# Reshaping a minibinder for an anti-sigma factor antagonist

An 84-residue helical minibinder sits against an anti-sigma factor antagonist from Geodermatophilaceae. Every structure here is modeled, and every verdict on binding is calculated rather than measured.

Target, possibly a single domain: MTVGEPDTAGDLRVAVSGVLDNYSNPRLPRQLLTALGDAPARLTVDLDDVDFFGSAGITALVEVSKAADAAGKQLRIVATHRVVTGPLEVTGLLDRLRVNEG

Starting binder: SVGLNEEESKEVDKKLKKLVKKYSKYAKFDEDEEKAFFKTIKKLPLDKRKFFIKNLKKEAKMQKGRDEKFVNDLKDLIKVLKLM

Predicted complex (target, then binder):
């Protein structure tokens, strides 16, 4: 996971890459929650370099989304590839997480 | 669900609901997320269902030798999805 610096609007961007499962990236939920804490107003999670997205990736996004709501911060998810959008659509999360909005 | 009578369709729905609950446990879905998942997957168009089957097969391969209970639950879900 690559963490940028907040922009002038308070948007912190993080880029996630590779295989998202419990063995390849077990710390992803904590890393996203830490980045959310550092985001002044909005966390942008860029998933366009992800190679596999399954149950662990879904859990990480759901957890950080709930934490963002609790903290009064915006979450923006950037995902343009079916490897991520497919699992999110199938689980009914594409609209609930407002993927690619904002 | 092509070729299923009413009794077979009810049995498939029952199996699907059980396996959605098991997957929701692994994904740490709350009750509302589990319900949304069940409603979505039950109505899923064939092309998106085939995509999800491929995604589940890949996840099962990656977990083989690591979490065999999860692998078996994924395989069971794949079987039910193929019957719909």
């Amino acid at each position: 996971m690559t963490v940028g610096e907040p922009d002038t609007a308070g948007d912190l961007r993080v880029a996630v890459s590779g295989v998202l499962d419990n063995y390849s990236n077990p710390r992803l939920p904590r890393q996203l929650l830490t980045a959310l804490g550092d985001a002044p107003a909005r966390l942008t999670v860029d998933l366009d370099d992800v190679d596999f997205f399954g149950s662990a990736g879904i859990t990480a996004l759901v957890e950080v989304s709930k934490a963002a709501d609790a903290a009064g911060k915006q979450l923006r998810i950037v995902a343009t590839h079916r490897v991520v959008t497919g699992p999110l659509e199938v689980t009914g999360l594409l609209d609930r997480l407002r993927v690619n909005e904002g | 669900s092509v070729g299923l009578n009413e009794e077979e369709s009810k049995e498939v729905d029952k199996k699907l609901k059980k396996l959605v609950k098991k997957y929701s446990k692994y994904a740490k879905f709350d009750e509302d997320e589990e319900k949304a998942f069940f409603k979505t997957i039950k109505k899923l168009p064939l092309d998106k269902r085939k995509f999800f089957i491929k995604n589940l097969k890949k996840e099962a391969k990656m977990q083989k030798g690591r979490d065999e209970k999860f692998v078996n639950d994924l395989k069971d879900l794949i079987k039910v999805l193929k019957l719909m």

The binder's Phe37, Leu44 and Phe52 gather around target Val90. Along helix 3, Asn55, Lys58, Glu59 and Met62 line the target's own Phe52. Asp30 and Glu33 form salt bridges with target Lys66, and Lys48 forms one with target Glu89.

Each round alters the template, the best design so far. Residues belong to the binder unless marked as the target's.

## Round 1: What comes of serine in place of Thr40, histidine in place of Asn55 and arginine in place of Lys58?

Prediction: Computed binding goes up, and this becomes the template.

In helix 2, Ser40 trades threonine's packing for hydrogen bonds to the backbone of target Glu89 and Val90. In helix 3, His55 loses a backbone bond to target Phe53 but reaches target Pro87, while Arg58 adds a bond to target Asp51's backbone. Both still touch target Phe52. Pairing with exposed backbone may help, though no replacement can take sole credit.

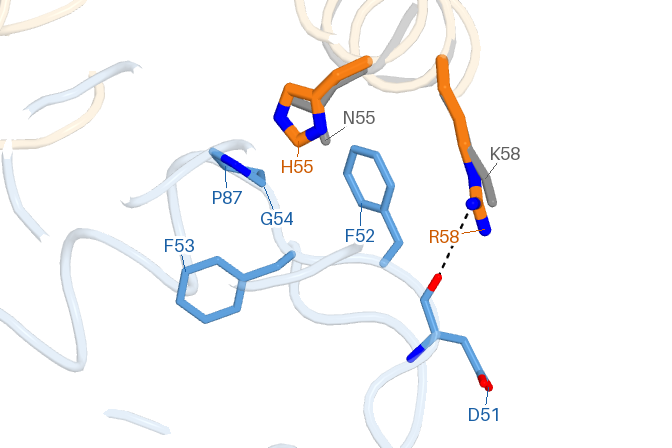
His55 and Arg58 near target Asp51, Phe52 and Pro87, with old side chains gray, new ones orange and target residues blue. The close-ups each come from a single predicted structure, whose polar contacts are dashed; the description keeps to bonds found in a majority of the models.

## Round 2: How about threonine in place of Phe37, valine in place of Ser40 and histidine in place of Phe70?

Prediction: Affinity is expected to drop sharply.

Thr37 bonds to target Thr91's backbone but abandons target Val90. Val40 touches that valine yet has no hydroxyl to maintain serine's hydrogen bonds. Position 70, in helix 4, stays peripheral, and Glu33 loses its salt bridge.

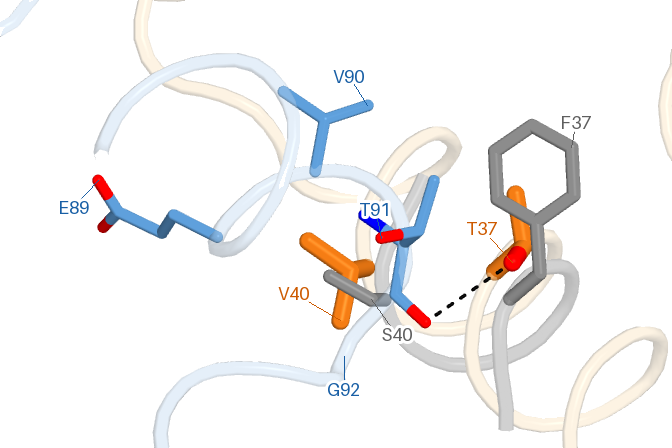
Val40 and Thr37 beside target Glu89 through Gly92.

## Round 3: What follows from histidine in place of Phe37, alanine in place of His55 and tyrosine in place of Arg58?

Prediction: Computed binding goes down steeply.

His37 keeps phenylalanine's partners, but little Ala55 makes no lasting contact and Tyr58 lacks arginine's backbone bond. Phe51 and Met62 also shed contacts, suggesting that helix 3 loosens.

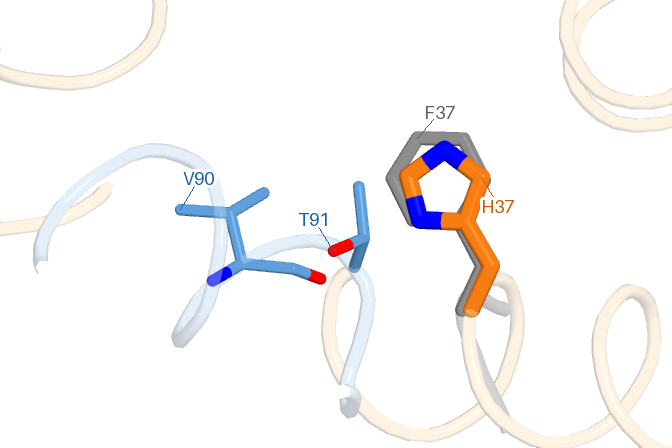
His37 with target Val90 and Thr91.

## Round 4: What about aspartate in place of Tyr26, aspartate in place of Ile41 and asparagine in place of Asp47?

Prediction: Predicted affinity falls far, and the binder's placement is uncertain.

Tyr26 and Asp47 only graze the target in the template, whereas Ile41 in helix 2 rests against target Val90. A charge beside that hydrophobic residue is a plausible cost.

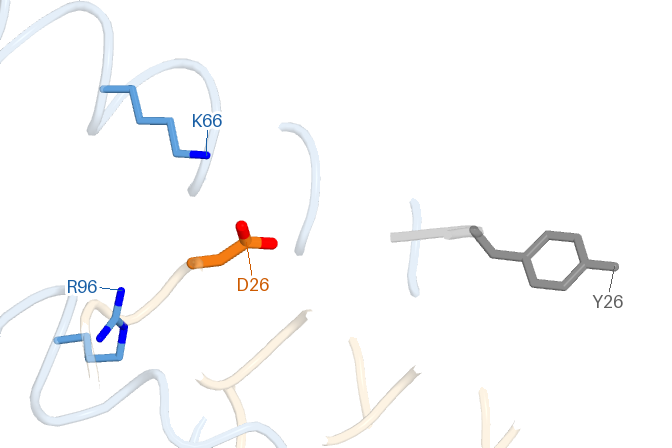
Asp26, overlaid on the earlier pose, with target Lys66 and Arg96.

## Round 5: What happens with leucine in place of Glu33, tyrosine in place of Leu44 and leucine in place of Phe52?

Prediction: These replacements are expected to reduce affinity greatly.

Leu33 exchanges helix 2's salt bridge for packing against target Leu93 and Arg96. Tyr44 and Leu52 still meet target Val90, the tyrosine also bonding to its backbone, but Ser40 loses both hydrogen bonds. The new contacts, including a salt bridge from Arg66 to target Asp21, apparently cannot compensate.

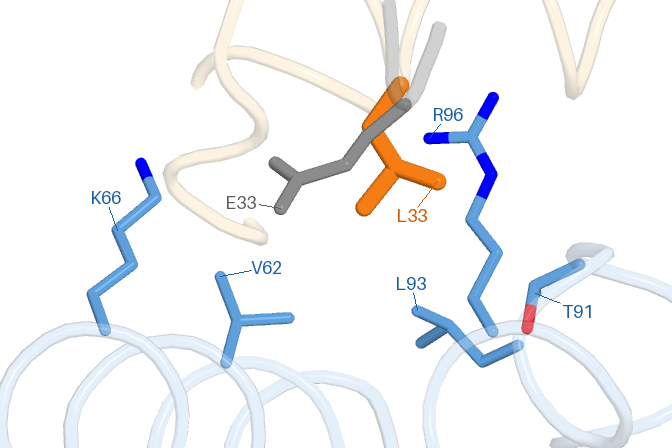
Leu33 among target Lys66, Leu93 and Arg96.

## Round 6: How do lysine in place of Ala27, arginine in place of Glu33 and proline in place of Ser40 fare?

Prediction: Computed binding plunges, with no reliable docking arrangement.

Arg33 may repel target Lys66, glutamate's former partner. Proline removes serine's hydroxyl and could distort helix 2, while lysine adds bulk where Ala27's backbone bonds to target Thr59.

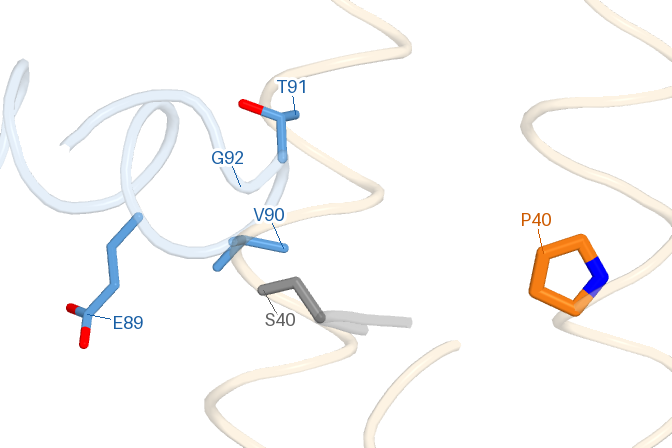
Pro40 superimposed on the earlier pose near target Glu89 and Val90.

## Round 7: What results from glutamate in place of Phe29, threonine in place of Glu33 and histidine in place of Phe37?

Prediction: Predicted affinity falls.

In the loop after helix 1, Glu29 retains target Ile58 but lets go of target Thr91 and Leu93. Thr33 cannot form the salt bridge. His37 leaves target Val90, instead touching target Leu93 and bonding to target Thr91's backbone. Extra hydrogen bonds elsewhere seem insufficient to offset a more polar covering for this hydrophobic patch.

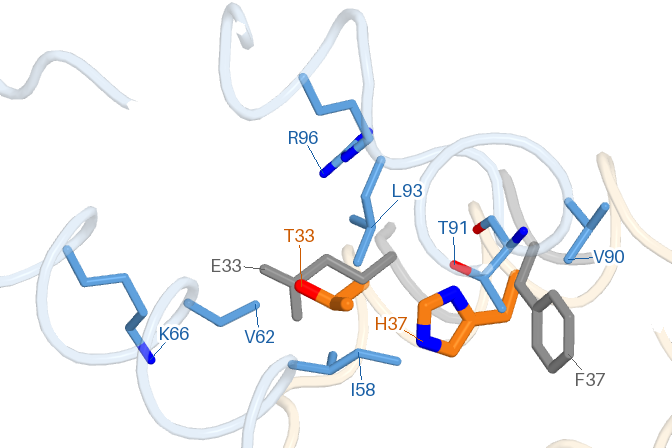
His37 and Thr33 with target Lys66, Val90, Thr91 and Leu93.

## Round 8: What about threonine in place of Lys48, histidine in place of Phe52 and lysine in place of Met62?

Prediction: Computed binding goes down drastically, leaving the pose in doubt.

All three lie in helix 3. Threonine removes the charge paired with target Glu89, histidine brings polarity to target Val90, and lysine puts a charge where methionine meets target Val19 and Phe52. Any could contribute.

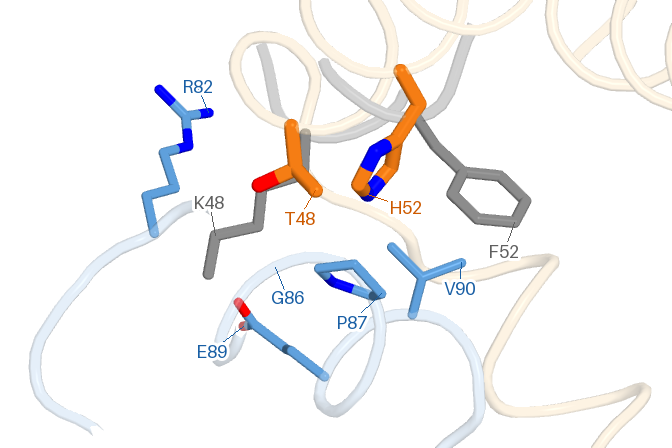
Thr48 and His52 laid onto the earlier pose near target Glu89 and Val90.

## Round 9: What comes of leucine in place of Tyr23, asparagine in place of Phe37 and tyrosine in place of Glu59?

Prediction: A large loss of affinity is expected, and no dependable complex emerges.

In the template, Glu59 bonds to both the backbone and side chain of target Ser55, an arrangement tyrosine is unlikely to copy. The other replacements remove rings that lie against target Ser55 and Val90.

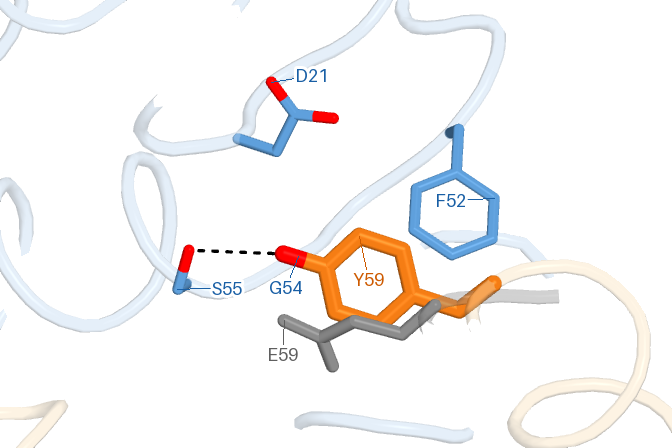
Tyr59 with target Phe52, Gly54 and Ser55.

## Round 10: How about glutamate in place of Asp30, asparagine in place of Phe37 and alanine in place of Ser40?

Prediction: Predicted affinity tumbles, and the binding position is unresolved.

Glu30 preserves the loop's negative charge, which faces target Lys66. Losing both Phe37's ring and Ser40's hydroxyl around target Val90 seems the likelier cost.

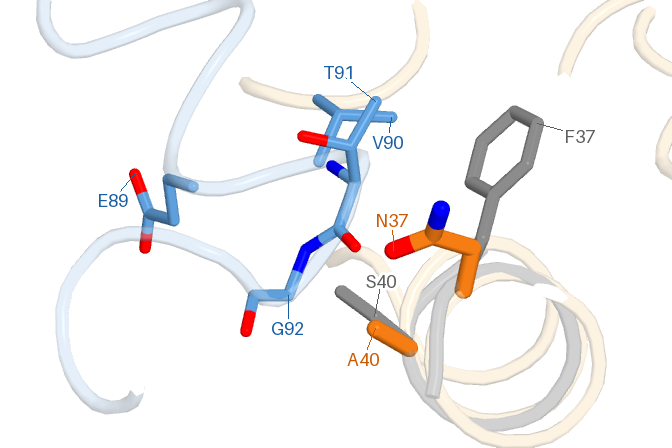
Ala40 and Asn37 overlaid on the earlier pose beside target Val90 and Thr91.

## Round 11: What happens with threonine in place of Phe51, phenylalanine in place of His55 and leucine in place of Glu59?

Prediction: Computed binding goes far down, without a trustworthy pose.

Threonine is probably too small to span target Arg82, Gly86 and Pro87 as Phe51 does. Phe55 keeps a ring but loses polarity, and Leu59's side chain cannot hydrogen-bond to target Ser55.

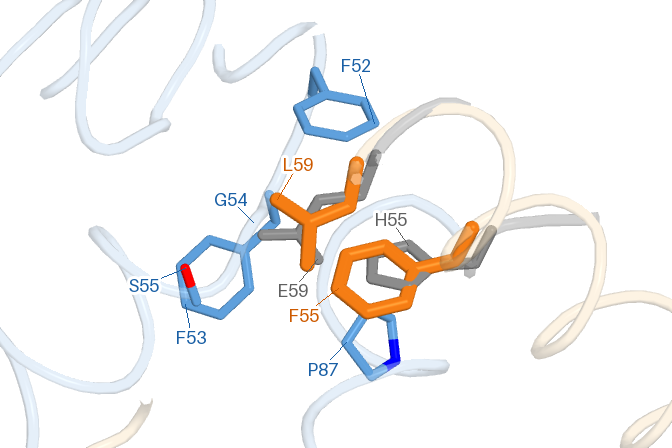
Phe55 and Leu59 near target Phe52, Ser55 and Pro87.

## Round 12: What follows from tryptophan in place of Tyr23, leucine in place of Phe37 and lysine in place of Arg58?

Prediction: The combination is expected to reduce affinity substantially.

Trp23 in helix 1 shifts from target Ser55 to target Ile58 and Thr91. Leu37 misses target Val90, Lys58 drops the bond to target Asp51, and Ser40 loses a backbone bond. A new salt bridge from Lys28 to target Glu63 does not appear to make up for this.

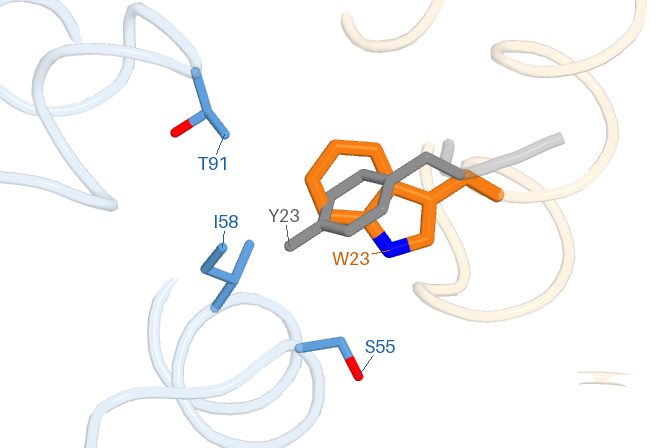
Trp23 with target Ser55, Ile58 and Thr91.

## Round 13: How do tyrosine in place of Phe29, leucine in place of Glu33 and lysine in place of Arg58 fare?

Prediction: Predicted affinity falls heavily, and the modeled placement is unreliable.

Tyrosine adds a hydroxyl where Phe29 meets target Ile58 and Leu93. The other replacements probably forfeit the salt bridge to target Lys66 and the bond to target Asp51.

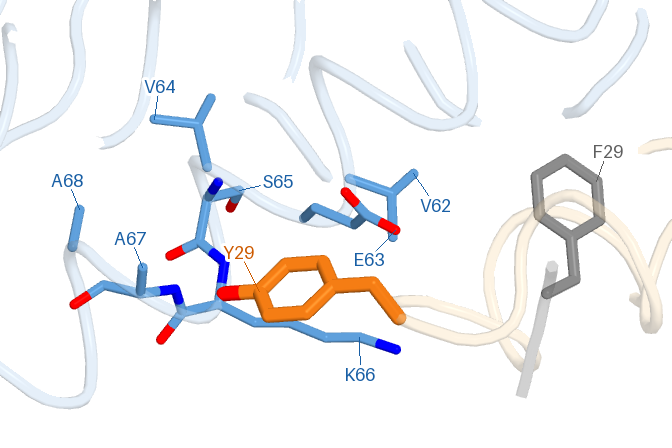
Tyr29 superimposed on the earlier pose beside target Val62 through Ala68.

## Round 14: What results from asparagine in place of Gly3, leucine in place of Phe29 and glutamate in place of Gln63?

Prediction: Predicted affinity rises, making this the template.

Position 3 stays off the interface. Leu29 only brushes target Ile58, Val62 and Leu93, and Glu63 in helix 3 touches target Tyr23 less than glutamine does. These lighter contacts do not explain the gain. However, Ala27 now nestles against target Ser55 and Ile58, and His55 bonds to target Phe53's backbone, so the binder may seat better overall.

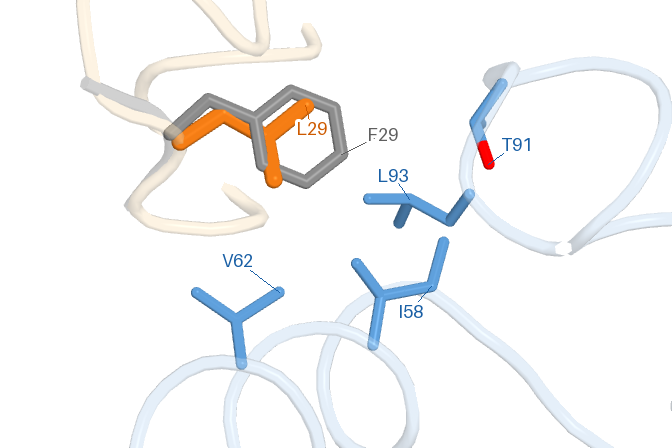
Leu29 near target Ile58, Val62 and Leu93.

## Round 15: What about histidine in place of Tyr26, valine in place of Ile41 and isoleucine in place of Met62?

Prediction: Computed binding is essentially unchanged, and the template stays.

His26 remains marginal, while the shorter Val41 just reaches target Val90. Ile62 keeps target Phe52 and swaps target Val19 for Asp21. Ala27 and His55 each lose a contact, but retaining hydrophobic side chains at 41 and 62 may limit the cost.

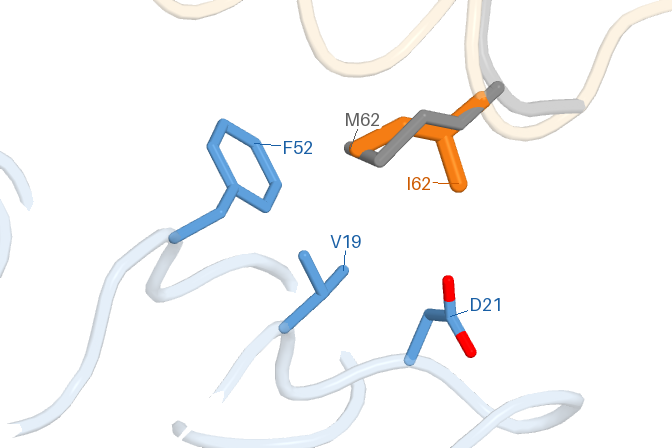
Ile62 with target Val19, Asp21 and Phe52.

## Round 16: What comes of arginine in place of Glu33, glutamate in place of Arg58 and proline in place of Arg66?

Prediction: Computed binding goes down severely, with no convincing pose.

The charge reversals could set Arg33 against target Lys66 and Glu58 against target Asp51. Proline also removes the long loop side chain resting on target Tyr23.

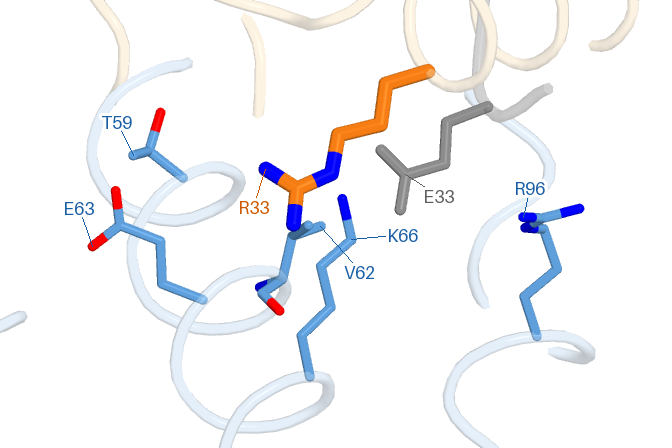
Arg33 laid onto the earlier pose near target Lys66 and Arg96.

## What this target wants

The best design comes from round 14, with a confidently modeled interface and much higher predicted affinity than the start. It carries Ser40, His55 and Arg58 from round 1, plus Asn3, Leu29 and Glu63.

Final binder: SVNLNEEESKEVDKKLKKLVKKYSKYAKLDEDEEKAFFKSIKKLPLDKRKFFIKHLKREAKMEKGRDEKFVNDLKDLIKVLKLM

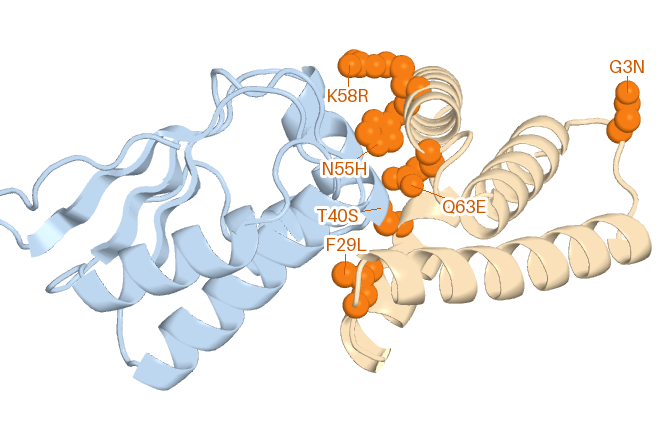
The final complex, target pale blue and binder pale orange, with side chains that differ from the start as orange spheres.

Because replacements come in groups, preferences at single positions remain inferences. The predictions favor hydrophobic cover for target Val90 from Phe37, Ile41, Leu44 and Phe52, with Ser40 bonding to the nearby backbone. Along helix 3, they favor Phe51 over target Pro87, and His55, Arg58 and Glu59 combining packing on target Phe52 with hydrogen bonds around it. Acids at 30 and 33 suit target Lys66, and Lys48 suits target Glu89.

There seems to be room for leucine at 29, valine at 41 and isoleucine at 62. The predictions argue against charges on the hydrophobic patches, reversed charges at 33 or 58, and giving up Phe37's ring, Ser40's hydroxyl or Glu59's carboxylate.